Engineer: The target is a bacterial DUF1722 domain-containing protein: MKERGKIEKLWREEKYRVLFHDQNAYHSIRTLLKSPTTLGEVKEHITHALTITPTKGSVINAFEHMWGYFKKQCTQYEKQHSRELKALYIENQIDYFELLSFLKNLADKYAVEYLQQSTILNITK

The starting nanobody, numbered sequentially along its chain, is: EVQLVESGGGLVQPGGSLRLSCAASGFTFGSAVVAWYRQAPGKGRELVAGILGSGKATYADSVKGRFTISRDNAKNTLYLQMNSLRPEDTAVYYCAAVEVVSPGFRIKFHWGQGTLVTVSS

Predicted complex (target, then binder):
Amino acid sequence: MKERGKIEKLWREEKYRVLFHDQNAYHSIRTLLKSPTTLGEVKEHITHALTITPTKGSVINAFEHMWGYFKKQCTQYEKQHSRELKALYIENQIDYFELLSFLKNLADKYAVEYLQQSTILNITK
Amino acid sequence: EVQLVESGGGLVQPGGSLRLSCAASGFTFGSAVVAWYRQAPGKGRELVAGILGSGKATYADSVKGRFTISRDNAKNTLYLQMNSLRPEDTAVYYCAAVEVVSPGFRIKFHWGQGTLVTVSS
Repeated sequence: MKERGKIEKLWREEKYRVLFHDQNAYHSIRTLLKSPTTLGEVKEHITHALTITPTKGSVINAFEHMWGYFKKQCTQYEKQHSRELKALYIENQIDYFELLSFLKNLADKYAVEYLQQSTILNITK
Repeated sequence: EVQLVESGGGLVQPGGSLRLSCAASGFTFGSAVVAWYRQAPGKGRELVAGILGSGKATYADSVKGRFTISRDNAKNTLYLQMNSLRPEDTAVYYCAAVEVVSPGFRIKFHWGQGTLVTVSS
């Protein structure tokens, strides 16, 4: 499990961060991973994706994908709060750090290891 | 120490052209991902164009077909050719270099001081 295993670990950790920035870059990297590649090539493409300025659309899209991990176990309050935070973000009343903080708290509360290992939820302000 | 110094900004009429330069030092330029960002008054900093070490370039939709990013690795210099300029292109333009920092996959941005581009009739 040398280089390919490192590539898969890196992608698992960074894919929601890439998606947060740009959906097209996310899909381009997924396509890159269907063929033989190197760790250096994957790192370069991820690095480039992270230079792209997130949009409201890319932020909401990533939020929805990560929120999906909690749908079966969340409380009614958490479900309502998710909707409220998304609406406030769309209306420019909060920044995206509020969305990320909410997801991080839920990932820790429900011990969702996949999200706990995702670097997007470990970005500090 | 990493240094990025922009030049070439100025006042230009709509439809005009400018060429921005960014002189880089203090890191391995030829393998770095480098980019131009801009920040209009009251707005956040946004990507204009980025270019990989391989030379592959990406552009914001708003500038595609009008702007061209290029790099000269021998001179450690990043360029932005801006054609068909519009008033909405008015902004401070920043050169950025992106470093992957160990341990783990962490991204660190290095920024220049910026150069002002004003597009006004």

Analyst: Every structure and binding outcome here is predicted rather than measured.

Engineer: Say whether V33R, in the binder's CDR1, raises binding.

Analyst: It doesn't; it lowers predicted binding. V33 rests against the target's helical residues T47 and H48, whereas the arginine design has no reliable pose. A long, charged side chain may not fit there. The starting design remains the current lead.

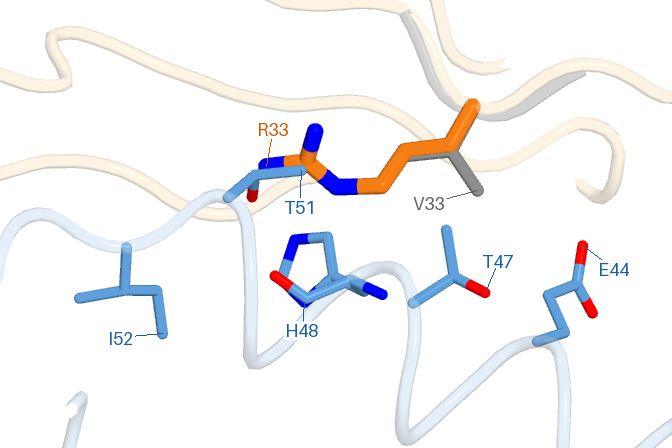
V33R laid onto the earlier pose near target T47 and H48, with the old side chain gray, the new one orange and target residues blue. Only one of the repeated predictions is pictured each time, with dashes for its possible hydrogen bonds; the text counts only contacts that most of the models share.

Engineer: Would V98L and V100D together, in CDR3, disrupt binding?

Analyst: No, they enhance predicted binding, and both carry forward. L98 keeps valine's contact with target T47 and also reaches T51. V100 only grazes T47, while D100 forms a salt bridge with target K43. Binder F109 loses its packing against T51. Either the longer reach or the charge pairing could explain the gain.

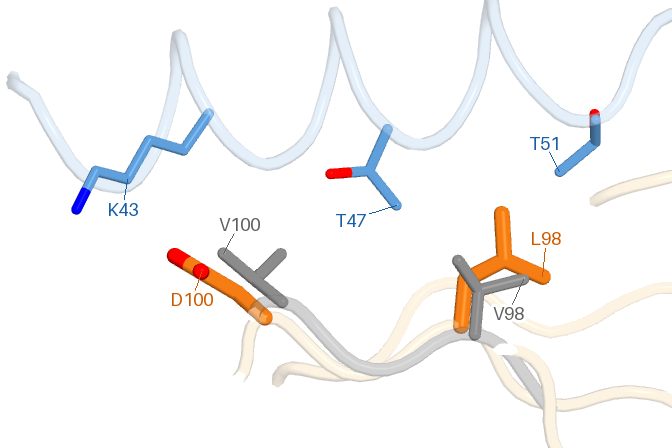
V98L and V100D with target K43, T47 and T51.

Engineer: Classify the effect of F109Y, in CDR3, on binding as increased, decreased or unchanged.

Analyst: Essentially unchanged in the prediction. F109 just brushes target L50, while tyrosine packs against it and hydrogen-bonds to its backbone. The contacts don't explain the lack of gain, and the current lead keeps F109.

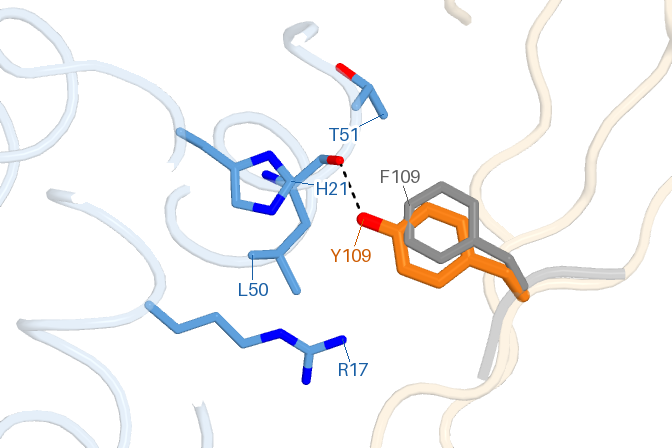
F109Y near target L50 and T51, with the old binder laid onto the new pose.

Engineer: Does K56I, in CDR2, raise binding?

Analyst: It doesn't; predicted binding is about flat. Lysine skims target S28 and H45, and isoleucine skims H48, so this position seems too peripheral to matter much. K56 stays.

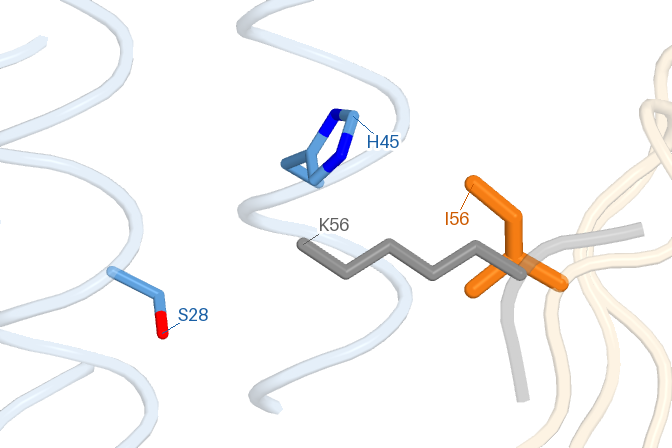
K56I with target S28 and H45.

Engineer: Would A35V, in CDR1, disrupt binding?

Analyst: No, modelled binding looks undisturbed. Valine packs against target T51, which alanine hardly reaches, and the backbone of binder R45 gains a hydrogen bond to target T53. However, binder Y37 and L47 lose their packing against T51 and I52 respectively, and binder G53 loses its backbone hydrogen bond to target E44. The gains and losses may cancel. A35 stays.

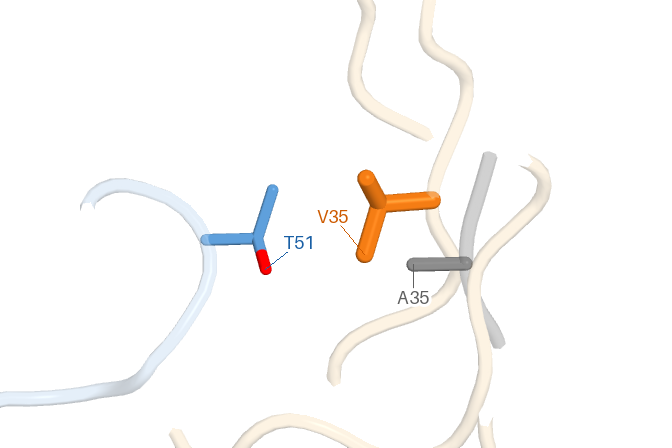
A35V with target T51.

Engineer: How would you classify the effect of G50P, in CDR2?

Analyst: Predicted binding is increased, and this design becomes the current lead. Glycine makes only glancing contact with target H48, while proline's ring sits against both H48 and T51. It plausibly fills a gap and may stiffen the backbone, outweighing the loss of binder G53's hydrogen bond to target E44.

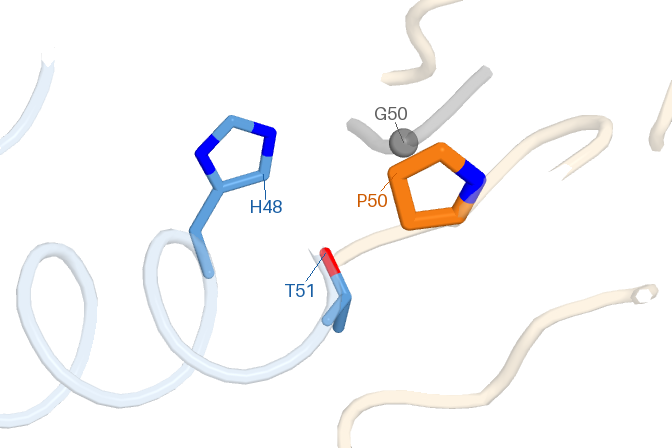
G50P with target H48 and T51.

Engineer: Say whether L52W in CDR2, together with F109R, raises binding.

Analyst: It doesn't; the pair lowers predicted binding and is dropped. Tryptophan lies against target E44 and H48, as leucine does. In the current lead F109 packs against target L50, and arginine trades that packing for a hydrogen bond to L50's backbone. The cost could come from that trade or from tryptophan's bulk.

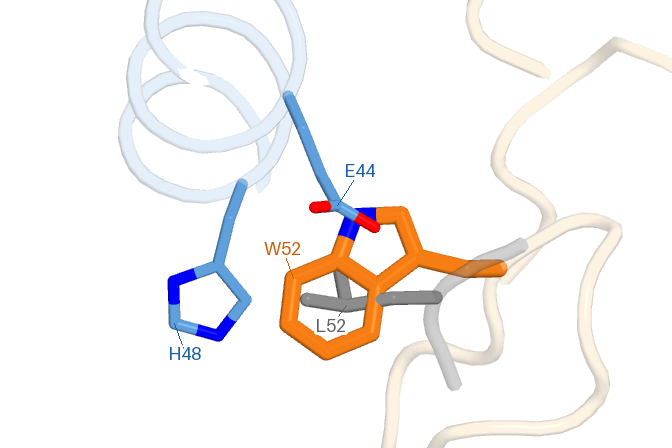
L52W with target E44 and H48.

Engineer: Would F109Y disrupt binding, now that the binder carries P50?

Analyst: No, here it enhances predicted binding, and Y109 joins the current lead. Tyrosine preserves the ring's packing against target L50 and adds a hydrogen bond to its backbone, presumably through the hydroxyl. The same change is neutral without P50, so proline may help seat the binder, though tyrosine's own contacts don't explain the difference.

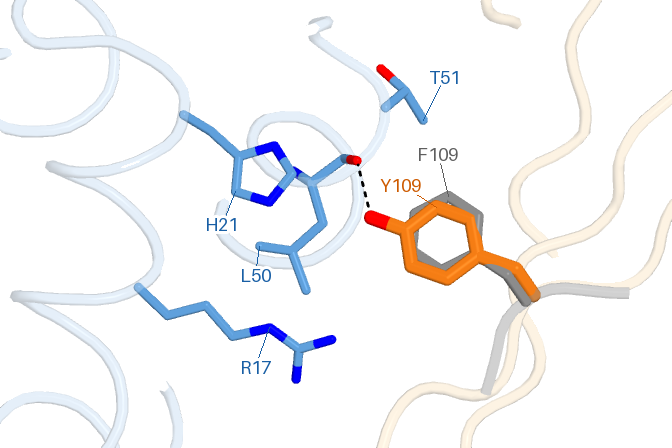
F109Y with target R17, H21, L50 and T51.

Engineer: Is binding increased, decreased or unchanged with L52V?

Analyst: About unchanged, as computed. Valine still meets target E44 and H48, although binder Y109 loses its packing against target L50. A smaller hydrophobic side chain seems adequate but offers no advantage, so L52 stays.

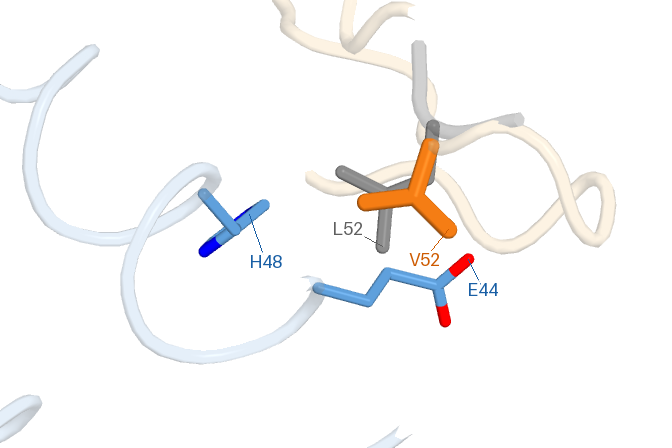
L52V with target E44 and H48.

Engineer: Say whether L52R raises binding.

Analyst: It doesn't; predicted binding falls, and L52 stays. Arginine keeps the packing against target E44 and adds a salt bridge to it, but gives up H48. Nonpolar contact with the histidine ring, which leucine and valine both provide, appears to be worth more than that charge pair.

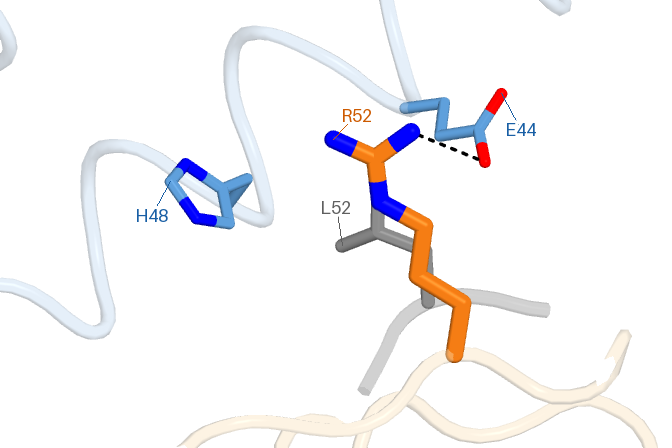
L52R with target E44 and H48.

Engineer: Would P50N in CDR2 with F105E in CDR3 disrupt binding?

Analyst: Yes, predicted binding is severely disrupted, and neither change is kept. In the current lead, P50 touches target H48 and T51, and F105 nestles among target L10, E14, K43 and I46. The new design cannot be placed with confidence. Glutamate removes a broad nonpolar ring and might repel E14, but losing proline may also contribute.

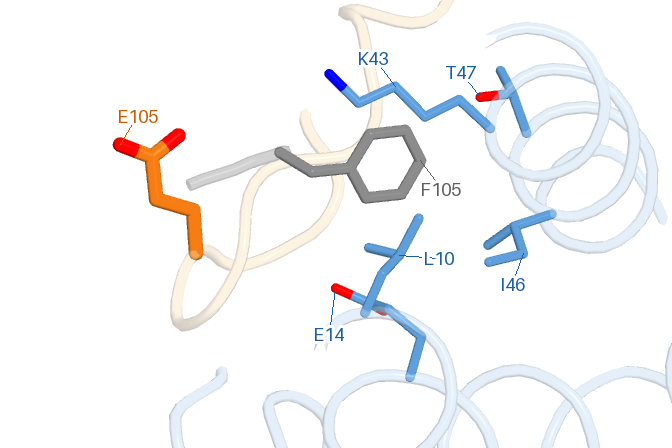
F105E laid onto the earlier pose near target L10, E14, K43 and I46.

Engineer: Classify the effect of K56G on binding.

Analyst: Effectively unchanged in the prediction. Neither residue keeps a stable contact with the target, again suggesting a peripheral position. Binder S54 gains a hydrogen bond to target E44, while binder L47 loses its backbone hydrogen bond to target T53. The current lead keeps K56.

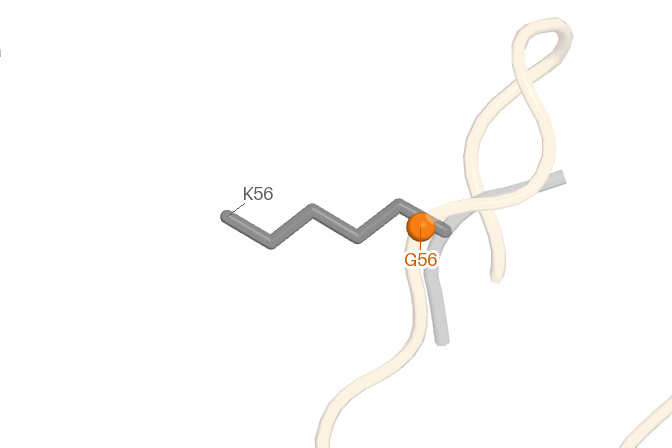
K56G, with no target residue close enough to draw.

Engineer: Does L98Y raise binding?

Analyst: It doesn't; it lowers predicted binding sharply, so L98 stays. Leucine here contacts target T47, L50 and T51, while tyrosine retains only the threonines. Binder Y109 also loses both its packing and its hydrogen bond to target L50, and binder L47 loses its bond to T53. The larger ring probably crowds its neighbours out of place.

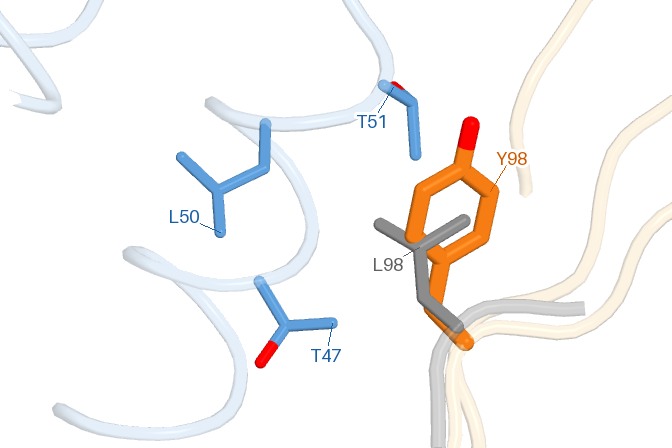
L98Y with target T47, L50 and T51.

Engineer: Would F105W with Y109I disrupt binding?

Analyst: Yes, modelled binding drops steeply, and the pair is set aside. W105 touches target L10, E14, K43 and I46, just as phenylalanine does. I109 loses tyrosine's packing and hydrogen bond at target L50 and finds no lasting replacement. That points toward position 109, although a cost from tryptophan can't be excluded.

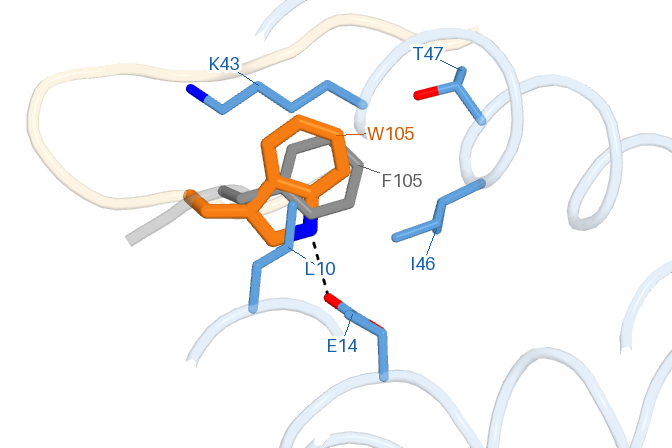
F105W with target L10, E14, K43 and I46.

Engineer: Classify the combined effect of V33N and L52K.

Analyst: Predicted binding is greatly decreased, and the current lead stands. V33 normally lies against target T47, and L52 against E44 and H48, but this design yields no dependable pose. Both changes put polar groups where nonpolar ones pack against the helix, which may be costly. Their effects can't be separated.

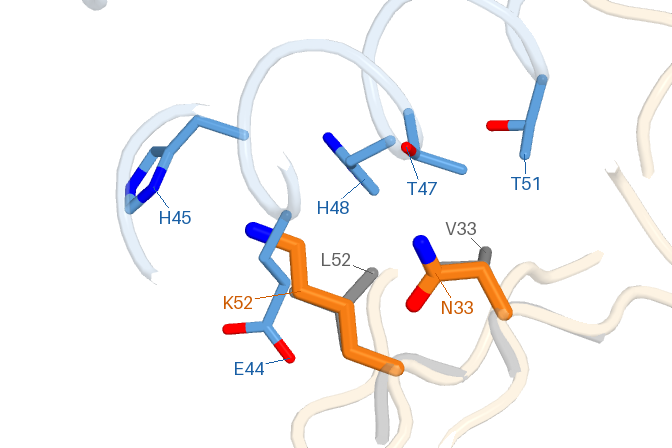
V33N and L52K laid onto the earlier pose near target E44, T47 and H48.

Engineer: Say whether Y109L alone raises binding.

Analyst: It doesn't; predicted binding is far lower, so Y109 stays. Tyrosine's packing and hydrogen bond at target L50 both disappear, and leucine makes no persistent contact. Hydrophobicity alone seems insufficient without the aromatic ring's reach and shape, which also fits the design containing Y109I.

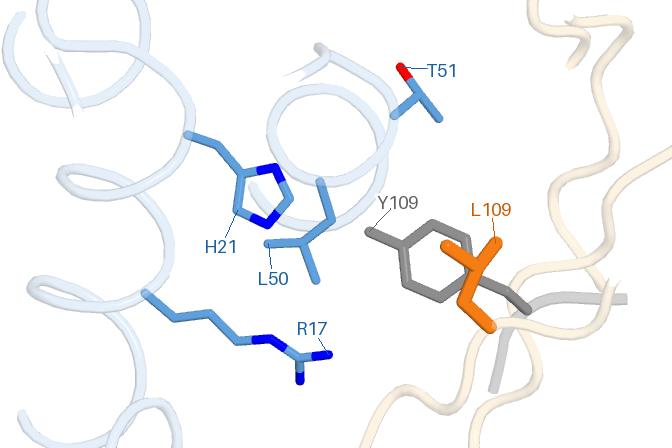
Y109L with target R17, H21, L50 and T51.

Engineer: Which design is best overall?

Analyst: The one carrying G50P, V98L, V100D and F109Y. Its predicted binding is far better than the start's, with moderate confidence in the modelled interface. Its sequence is: EVQLVESGGGLVQPGGSLRLSCAASGFTFGSAVVAWYRQAPGKGRELVAPILGSGKATYADSVKGRFTISRDNAKNTLYLQMNSLRPEDTAVYYCAALEDVSPGFRIKYHWGQGTLVTVSS

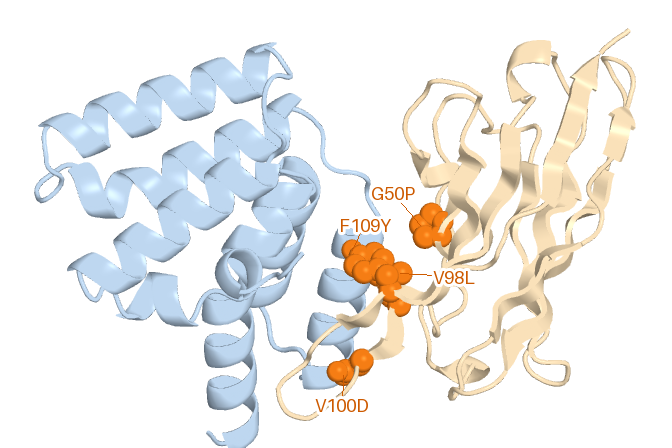
The final complex, with the target pale blue, the binder pale orange and side chains that differ from the start as orange spheres.

Engineer: What does this target want from a binder?

Analyst: The predictions favor compact, nonpolar packing along the target's helical face from K43 to T51. Binder V33 covers T47, P50 covers H48 and T51, and leucine or valine at 52 covers E44 and H48. Binder L98 and I107 both meet target T47 and L50, with L98 also reaching T51.

They also favor two aromatic residues in CDR3: F105 against target L10, E14, K43 and I46, and Y109 packing against and hydrogen-bonding to target L50. Binder D100 pairs with target K43, though its benefit is seen only together with L98. Further hydrogen bonds link framework Y37 and L47 to target T51 and T53, and CDR2's S54 and T58 to target E44 and H48.

The predictions argue against arginine at binder position 33 or 52, tyrosine at 98 and leucine at 109. The evidence against isoleucine or arginine at 109, and against polar replacements for P50 and F105, is less direct because it comes from paired changes. The changes tried at 35 and 56 make little difference. A new salt bridge or hydrogen bond is not expected to pay off reliably here if it costs existing packing.